Ranking nanobody variants against a KTSC domain-containing protein

The target is a KTSC domain-containing protein from the Brucella/Ochrobactrum group of bacteria, and the sequence used here may be a single domain of it. The site lies mostly on beta strands and mixes hydrophobic side chains with exposed backbone and several acidic residues.

Target sequence: MTMETQVVSMEDNEAYSVQFFDDAGTAVSVYFQNPQHVHLSTADAVNEATARMLRLLKGACGQNIVERLEG

Starting nanobody (VHH) sequence: DVQLVESGGGLVQPGGSLRLSCAASGFISSLPSMGWFRQAPGKEREFIGAIVLSIGQAFYAVSEKGRFTISRDNSKNTLYLQMNSLRPEDTAVYYCAASRNAMFRASYWDYWGQGTLVTVSS

Modelled complex:
Amino acid sequence: MTMETQVVSMEDNEAYSVQFFDDAGTAVSVYFQNPQHVHLSTADAVNEATARMLRLLKGACGQNIVERLEG
Amino acid sequence: DVQLVESGGGLVQPGGSLRLSCAASGFISSLPSMGWFRQAPGKEREFIGAIVLSIGQAFYAVSEKGRFTISRDNSKNTLYLQMNSLRPEDTAVYYCAASRNAMFRASYWDYWGQGTLVTVSS
Repeated sequence: MTMETQVVSMEDNEAYSVQFFDDAGTAVSVYFQNPQHVHLSTADAVNEATARMLRLLKGACGQNIVERLEG
Repeated sequence: DVQLVESGGGLVQPGGSLRLSCAASGFISSLPSMGWFRQAPGKEREFIGAIVLSIGQAFYAVSEKGRFTISRDNSKNTLYLQMNSLRPEDTAVYYCAASRNAMFRASYWDYWGQGTLVTVSS
């Protein structure tokens, strides 16, 4: 599976959106607020978005979905 | 139907500025996003930035931040790209586009202009 990412931010870095695309036509956009206006590198933004996405999935679907995705 | 026509491209010296315009017609106000892409010779079409129309906010590719500003004239259905501190690496065909979503990969965009060439050279 090949993943492509697109990282975007508002001009003042008030928010970021990190978008993930696979080869099968799946796309996910993770939007998060950045109230301290910190500039994030592409890698840092991807890491933050991934952490938030996992947190949302655990909340919505429980721990079992996370274990299946990781394993 | 939606039609997009870019203008403002041309030859500019390094360090210069250029403002691109995109005139839109049709059902533009019902589309979620308008934005700019560019394609340098031998490279894939690259996202620059977009305005998400429902919230009026512009988002920029992190790799391109700092020199380019997107704005919109709501009364004229015109999208602008202000480019400053231009470098030879900015030489490309610049495209205006509109999308029915907020995904910023080129394959997710439905409406495209013909493109306007920007050449940055001494």

All structures and outcomes here are computational predictions, untested in the laboratory. Residues are numbered sequentially along each chain, without an antibody numbering scheme.

In the starting model, the binder's framework residues Y60 and V62 pair their backbones with target S9 and V7, while CDR2 and framework F47 cover the surface around target V8 and M10. CDR3 lies over target Q19, F21 and A27 to S29, and reaches E4. Each variant is made from the best design so far, called the reference, and is compared with it.

The first variant changes F to E at position 59 in CDR2, and the modelled interface deteriorates sharply. The phenylalanine rests against target V8, S9, M10 and Y31, whereas with glutamate the binder cannot be placed reliably. The likely reason is that a largely nonpolar patch loses its covering ring and receives a charge that is costly to bury. The starting design remains the reference.

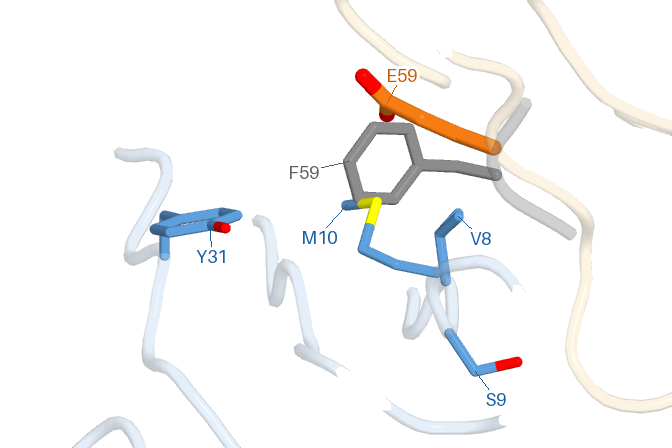
F to E at binder position 59, with the old side chain in gray, the new one in orange and target V8, S9, M10 and Y31 in blue. Throughout, dashed lines are the polar contacts of just the one model drawn; the text counts only contacts that most of the models share.

Changing A to N at position 102 and M to F at position 103, both in CDR3, gives a better predicted binder. Position 102 makes a backbone hydrogen bond to target Q19 with either side chain. At 103, phenylalanine keeps the methionine's contacts with target F21, A27, V28 and S29 and also reaches Q19. A broad, rigid ring plausibly covers this strand surface more fully, although the two mutations are not tested separately. Both enter the reference.

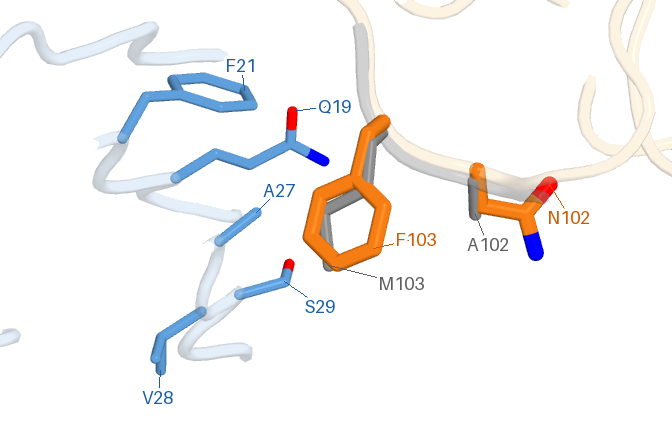
A to N at binder position 102 and M to F at 103, beside target Q19, F21, A27, V28 and S29.

With F to Y at position 59 and F to D at position 103, the nanobody is predicted to bind far worse. In the reference, F59 touches target V8, M10 and Y31, and F103 covers the patch around target F21 and A27. The variant has no dependable binding geometry. A short, charged aspartate seems ill suited to that patch, but the added hydroxyl at 59 may also contribute. Neither mutation is kept.

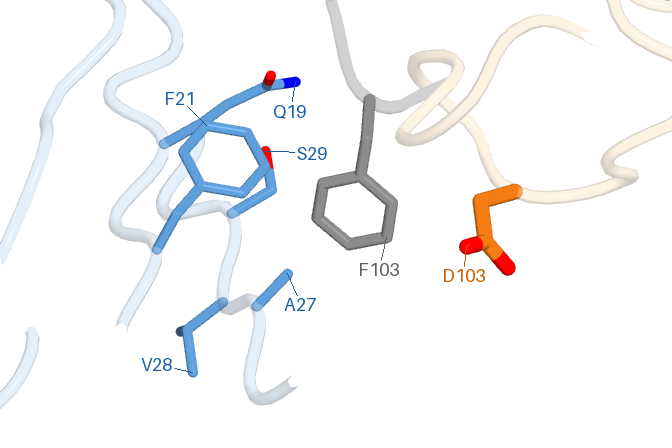
F to D at binder position 103, laid onto the earlier design's pose, with target Q19, F21, A27, V28 and S29.

Pairing F to Y at position 59 with F to T at position 103 also underperforms badly in silico and is discarded. Again no trustworthy complex emerges in place of the one held by the two phenylalanines. Threonine is neutral, so charge at 103 cannot explain both results. Loss of the large nonpolar surface there could, as could the shared tyrosine at 59.

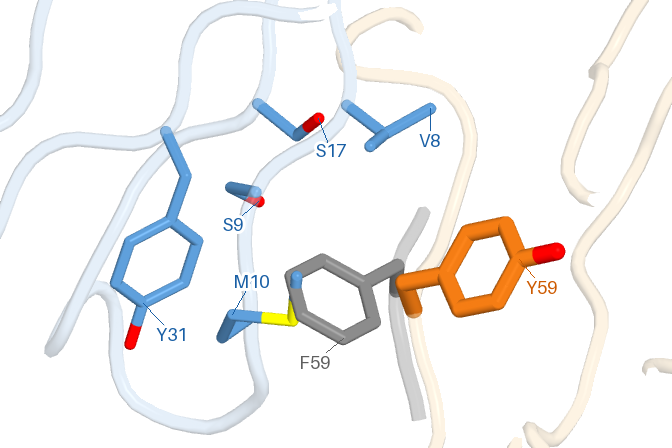
F to Y at binder position 59, near target V8, S9, M10, S17 and Y31.

The next variant changes Q to K at position 57 in CDR2, and the modelled interface improves. Glutamine contacts only target M10. Lysine keeps that contact, lies along target E11 and forms salt bridges with E11 and E14, while the neighboring binder residue A58 gains a backbone hydrogen bond to E11. Lysine appears to suit this spot because its hydrocarbon stem can lie against the methionine while its positive tip meets the acids. This variant becomes the reference.

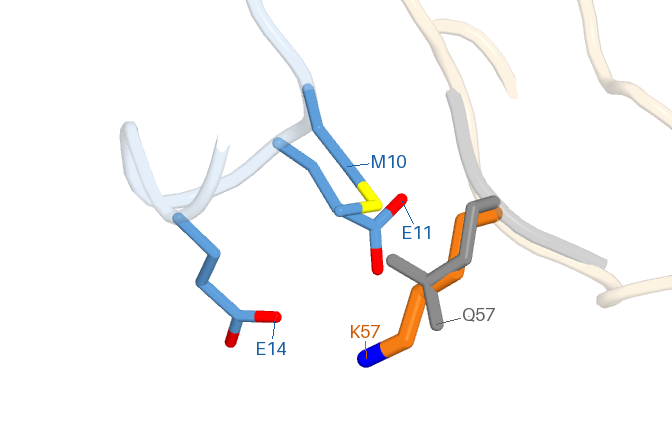
Q to K at binder position 57, with target M10, E11 and E14.

Mutating F to Y at both position 59 and position 104, the latter in CDR3, is expected to hurt. Y59 still touches target V8 and M10 but exchanges Y31 for S9. Y104 preserves the phenylalanine's packing against target V8 and Q19 and its backbone hydrogen bond to Q19. Neither new hydroxyl shows a hydrogen bond to the target, so either may be shedding water without compensation. The reference keeps both phenylalanines.

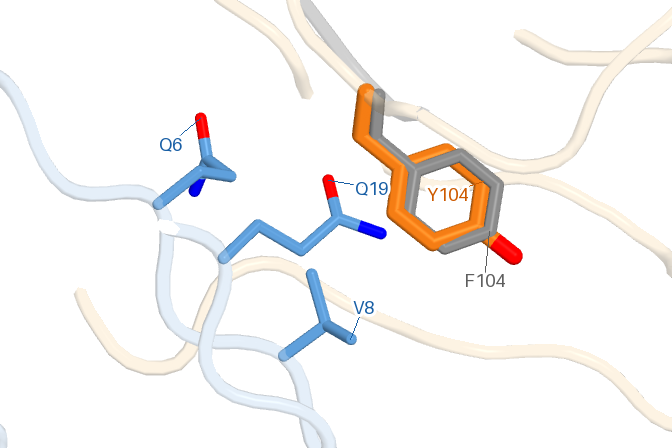
F to Y at binder position 104, with target Q6, V8 and Q19.

A variant with A to L at position 58 in CDR2 and R to N at position 105 in CDR3 is a poorer predicted binder. Position 58 holds target E11 largely through its backbone, and leucine adds no new contact. At 105, the salt bridge with target E4 becomes a hydrogen bond, while contact with F21 persists. Elsewhere, binder Y108 gains a hydrogen bond to the backbone of target G25, but K57 loses its salt bridge to target E11, and F59 and Y60 lose their packing against target Y31 and E11, respectively. The missing charge or a disturbance around CDR2 could be responsible, and both mutations are dropped.

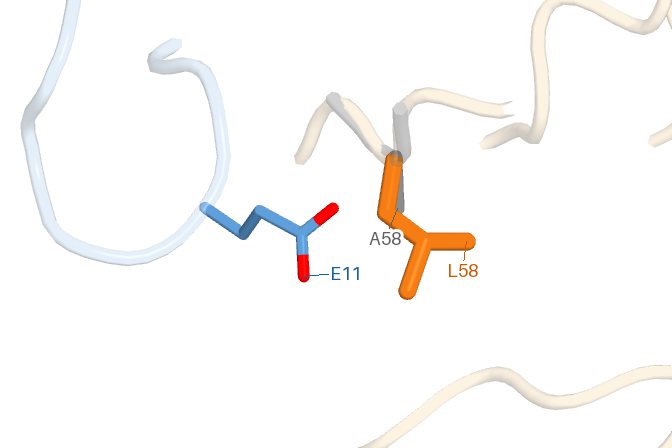
A to L at binder position 58, next to target E11.

On its own, F to M at position 104 underperforms in silico. Methionine still lies against target V8 and Q19, keeps the backbone hydrogen bond to Q19 and adds one to Q6, so the contacts do not explain the result. Perhaps a flexible chain fills this space less snugly than a flat ring. F104 stays.

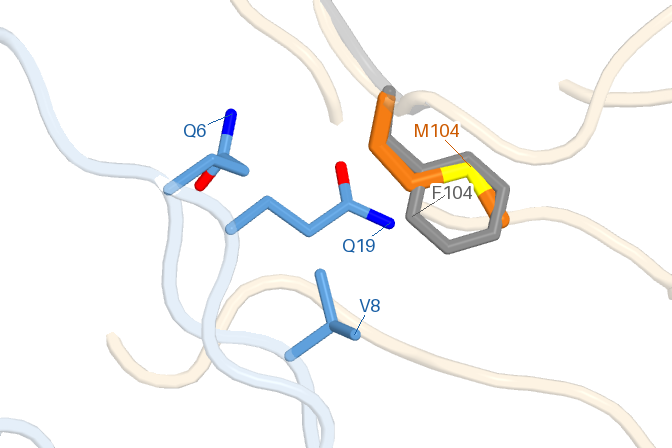
F to M at binder position 104, with target Q6, V8 and Q19.

Changing L to I at position 53 in CDR2 and D to N at position 110 in CDR3 leaves predicted binding about the same. Neither position has a persistent contact with the target before or after, which fits a neutral result for modest changes outside the interface. The reference is unchanged.

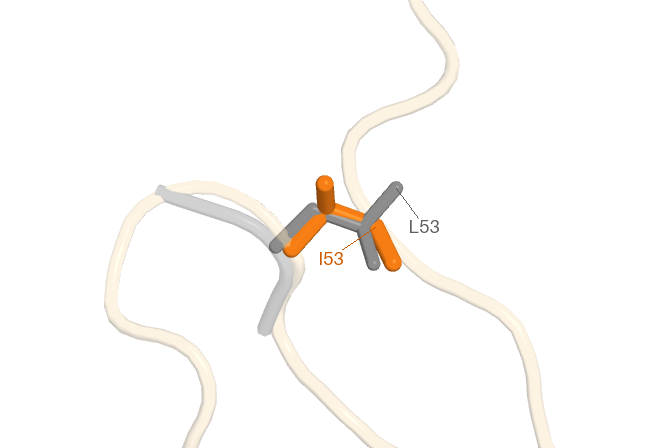
L to I at binder position 53, with no target residue close enough to be drawn.

When F to M at position 104 is combined with R to M at position 105, the modelled interface deteriorates greatly. M104 retains its contacts with target Q19 but no longer reaches V8. M105 touches target E4 and F21 but cannot form the arginine's salt bridge. New contacts from binder F59 to target S9 and from binder Y108 to the backbone of target G25 do not compensate. Since methionine at 104 alone costs less, removing the arginine probably adds to the damage. The variant is set aside.

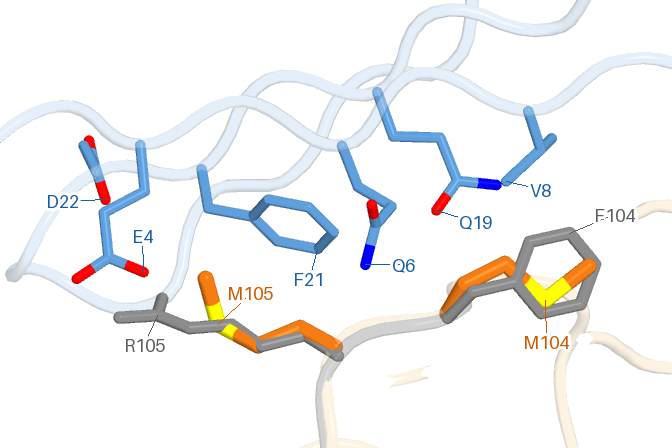
F to M at binder position 104 and R to M at 105, with target E4, Q6, V8, Q19, F21 and D22.

Mutating F to E at position 104 yields a much poorer predicted binder. The reference ring sits against target V8 and Q19, but the glutamate variant finds no convincing position on the target. A carboxylate probably pays heavily for leaving water to sit beside a valine, which would explain why it fares worse than the nonpolar methionine. The mutation is rejected.

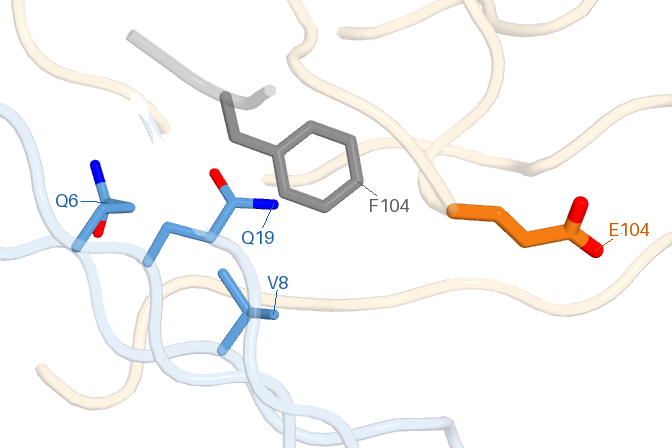
F to E at binder position 104, laid onto the earlier design's pose, with target Q6, V8 and Q19.

One residue earlier, F to E at position 103 is expected to hurt severely. The phenylalanine spans target Q19, F21, A27, V28 and S29, and with glutamate the arrangement of the complex becomes uncertain. This single mutation shows that position 103 matters in the predictions even with F59 intact, and it supports the idea that the patch needs a large nonpolar cover. F103 is retained.

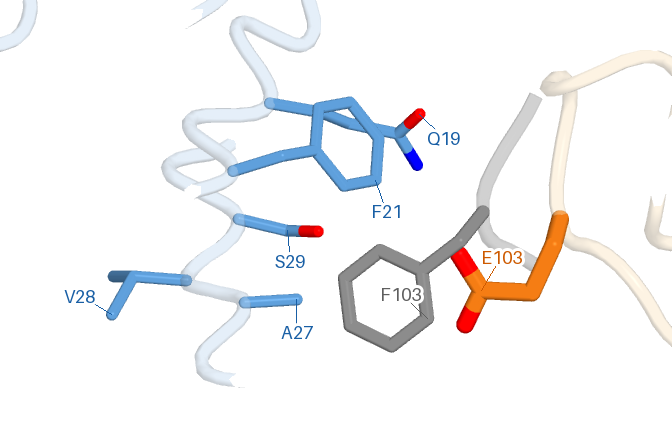
F to E at binder position 103, with target Q19, F21, A27, V28 and S29.

The variant carrying F to M at position 59 and Y to Q at position 108, in CDR3, is predicted to bind worse. M59 keeps target V8 and M10 and picks up S9, but loses Y31. Q108 touches target F21 without reaching A27 as the tyrosine does. Binder K57 also loses its salt bridge to target E11, and binder F104 its packing against target Q19. Removing two rings seems to loosen the interface, though their shares cannot be separated. Neither mutation is carried forward.

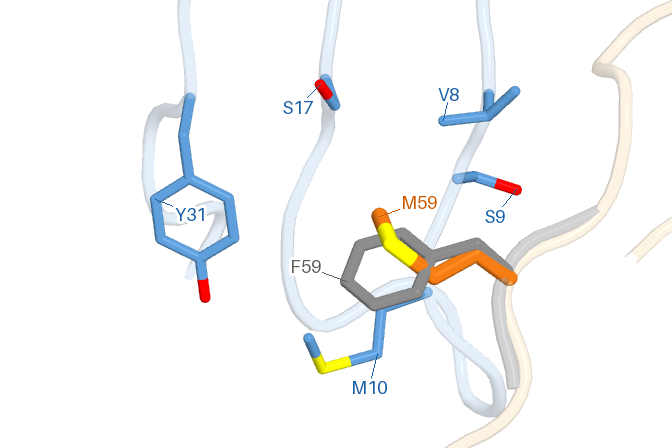
F to M at binder position 59, with target V8, S9, M10, S17 and Y31.

With R to Y at position 105 alone, the modelled interface deteriorates. Tyrosine lies against target E4 and F21, but the salt bridge to E4 is gone. Asparagine, methionine and tyrosine all preserve contact with target F21 from this position, and all appear in poorer predicted binders, which suggests that the positive charge is what they lack. The reference keeps R105.

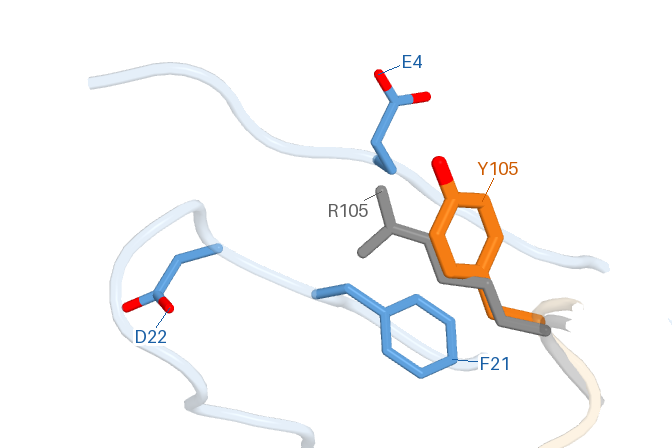
R to Y at binder position 105, with target E4, F21 and D22.

A variant with P to S at position 32 in CDR1 and N to T at position 101 in CDR3 outperforms the reference in silico. Neither the old nor the new residues touch the target consistently, so direct contacts offer no explanation. An effect on loop shape is possible, since replacing proline frees the backbone and a branched threonine changes its preferred angles. Both mutations pass into the reference, with no way to credit either alone.

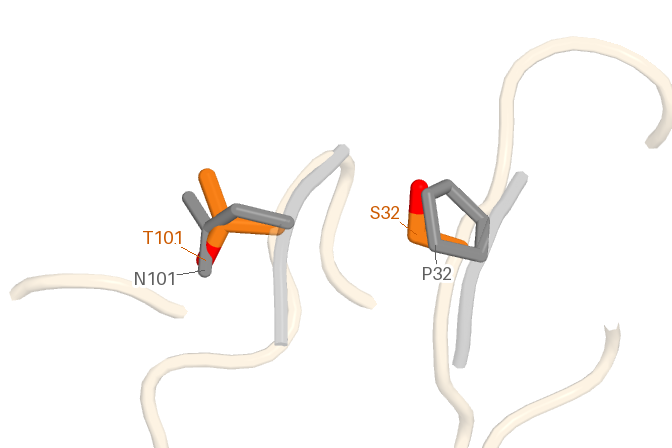
P to S at binder position 32 and N to T at 101, with no target residue near enough to be drawn.

Changing F to L at position 59 and F to I at position 103 makes a far poorer predicted binder. The reference rings cover the patches around target M10 and F21, and the aliphatic pair gives no reliable complex. Both replacements are hydrophobic, so at one or both positions the size or flatness of the ring seems to matter as well. The reference stands.

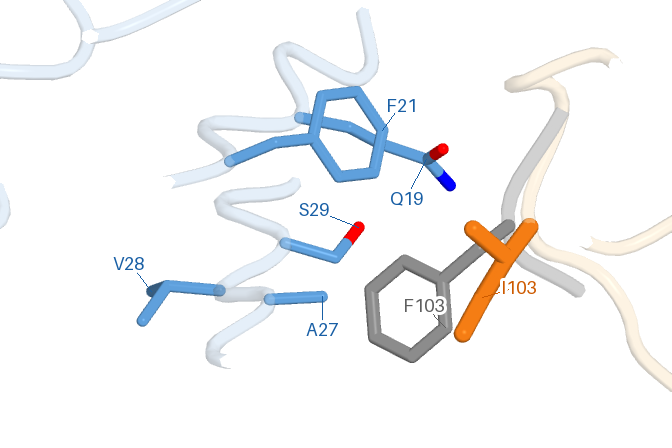
F to I at binder position 103, with target Q19, F21, A27, V28 and S29.

Combining F to L at position 59 with F to Y at position 103 is predicted to make binding much worse. Y103 reaches the same target residues as the phenylalanine, while L59 holds only V8 and loses M10 and Y31. Compared with isoleucine, a ring at 103 appears to help the binder keep a defined position. The lost contacts point to leucine as a weakness, though a cost from the tyrosine hydroxyl cannot be excluded. Neither mutation is adopted.

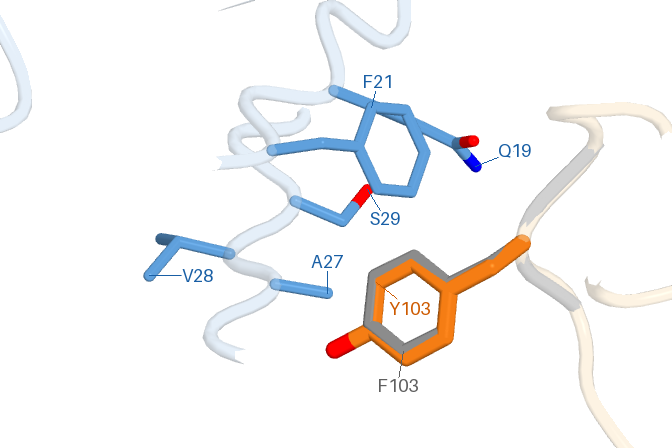
F to Y at binder position 103, with target Q19, F21, A27, V28 and S29.

The best design overall carries P to S at position 32, Q to K at 57, N to T at 101, A to N at 102 and M to F at 103. It is predicted to bind far better than the start, and its interface is modelled with confidence.

Final sequence: DVQLVESGGGLVQPGGSLRLSCAASGFISSLSSMGWFRQAPGKEREFIGAIVLSIGKAFYAVSEKGRFTISRDNSKNTLYLQMNSLRPEDTAVYYCAASRTNFFRASYWDYWGQGTLVTVSS

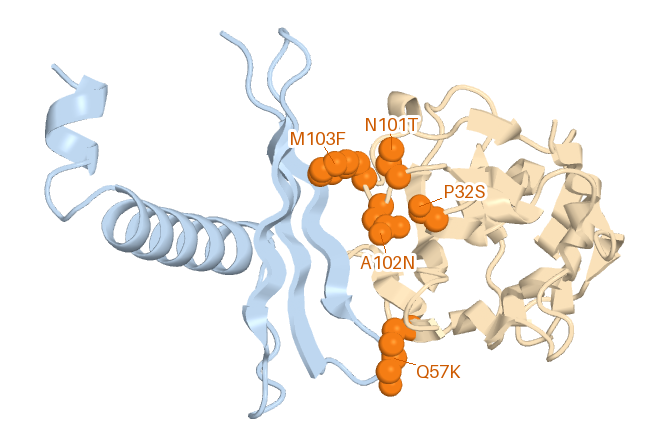
The whole final complex, with the target in pale blue, the binder in pale orange and the side chains that differ from the start as orange spheres.

Against this target, the predictions favor an aromatic core of binder phenylalanines: F59 on target V8, M10 and Y31, F103 across target Q19, F21 and A27 to S29, and F104 against target V8 and Q19. Binder F47 and Y108 extend the cover over target V8 and F21, respectively. Long, positively charged side chains are favored on the flanks, with binder K57 pairing with target E11 and binder R105 with target E4. Backbone hydrogen bonds appear to align the partners, joining binder positions 58, 60 and 62 to target E11, S9 and V7, and binder positions 102 and 104 to target Q19. Binder S32 and T101 are favored as a pair despite making no lasting contact.

The predictions most clearly disfavor acidic residues at binder positions 59, 103 and 104, and they also count against methionine at 104 and loss of the charge at 105. Other non-aromatic residues and tyrosine in the core look unfavorable too, although that evidence comes mostly from paired mutations. The best modelled interface keeps plain aromatic rings on the target's nonpolar strand surface and places positive charges beside its glutamates.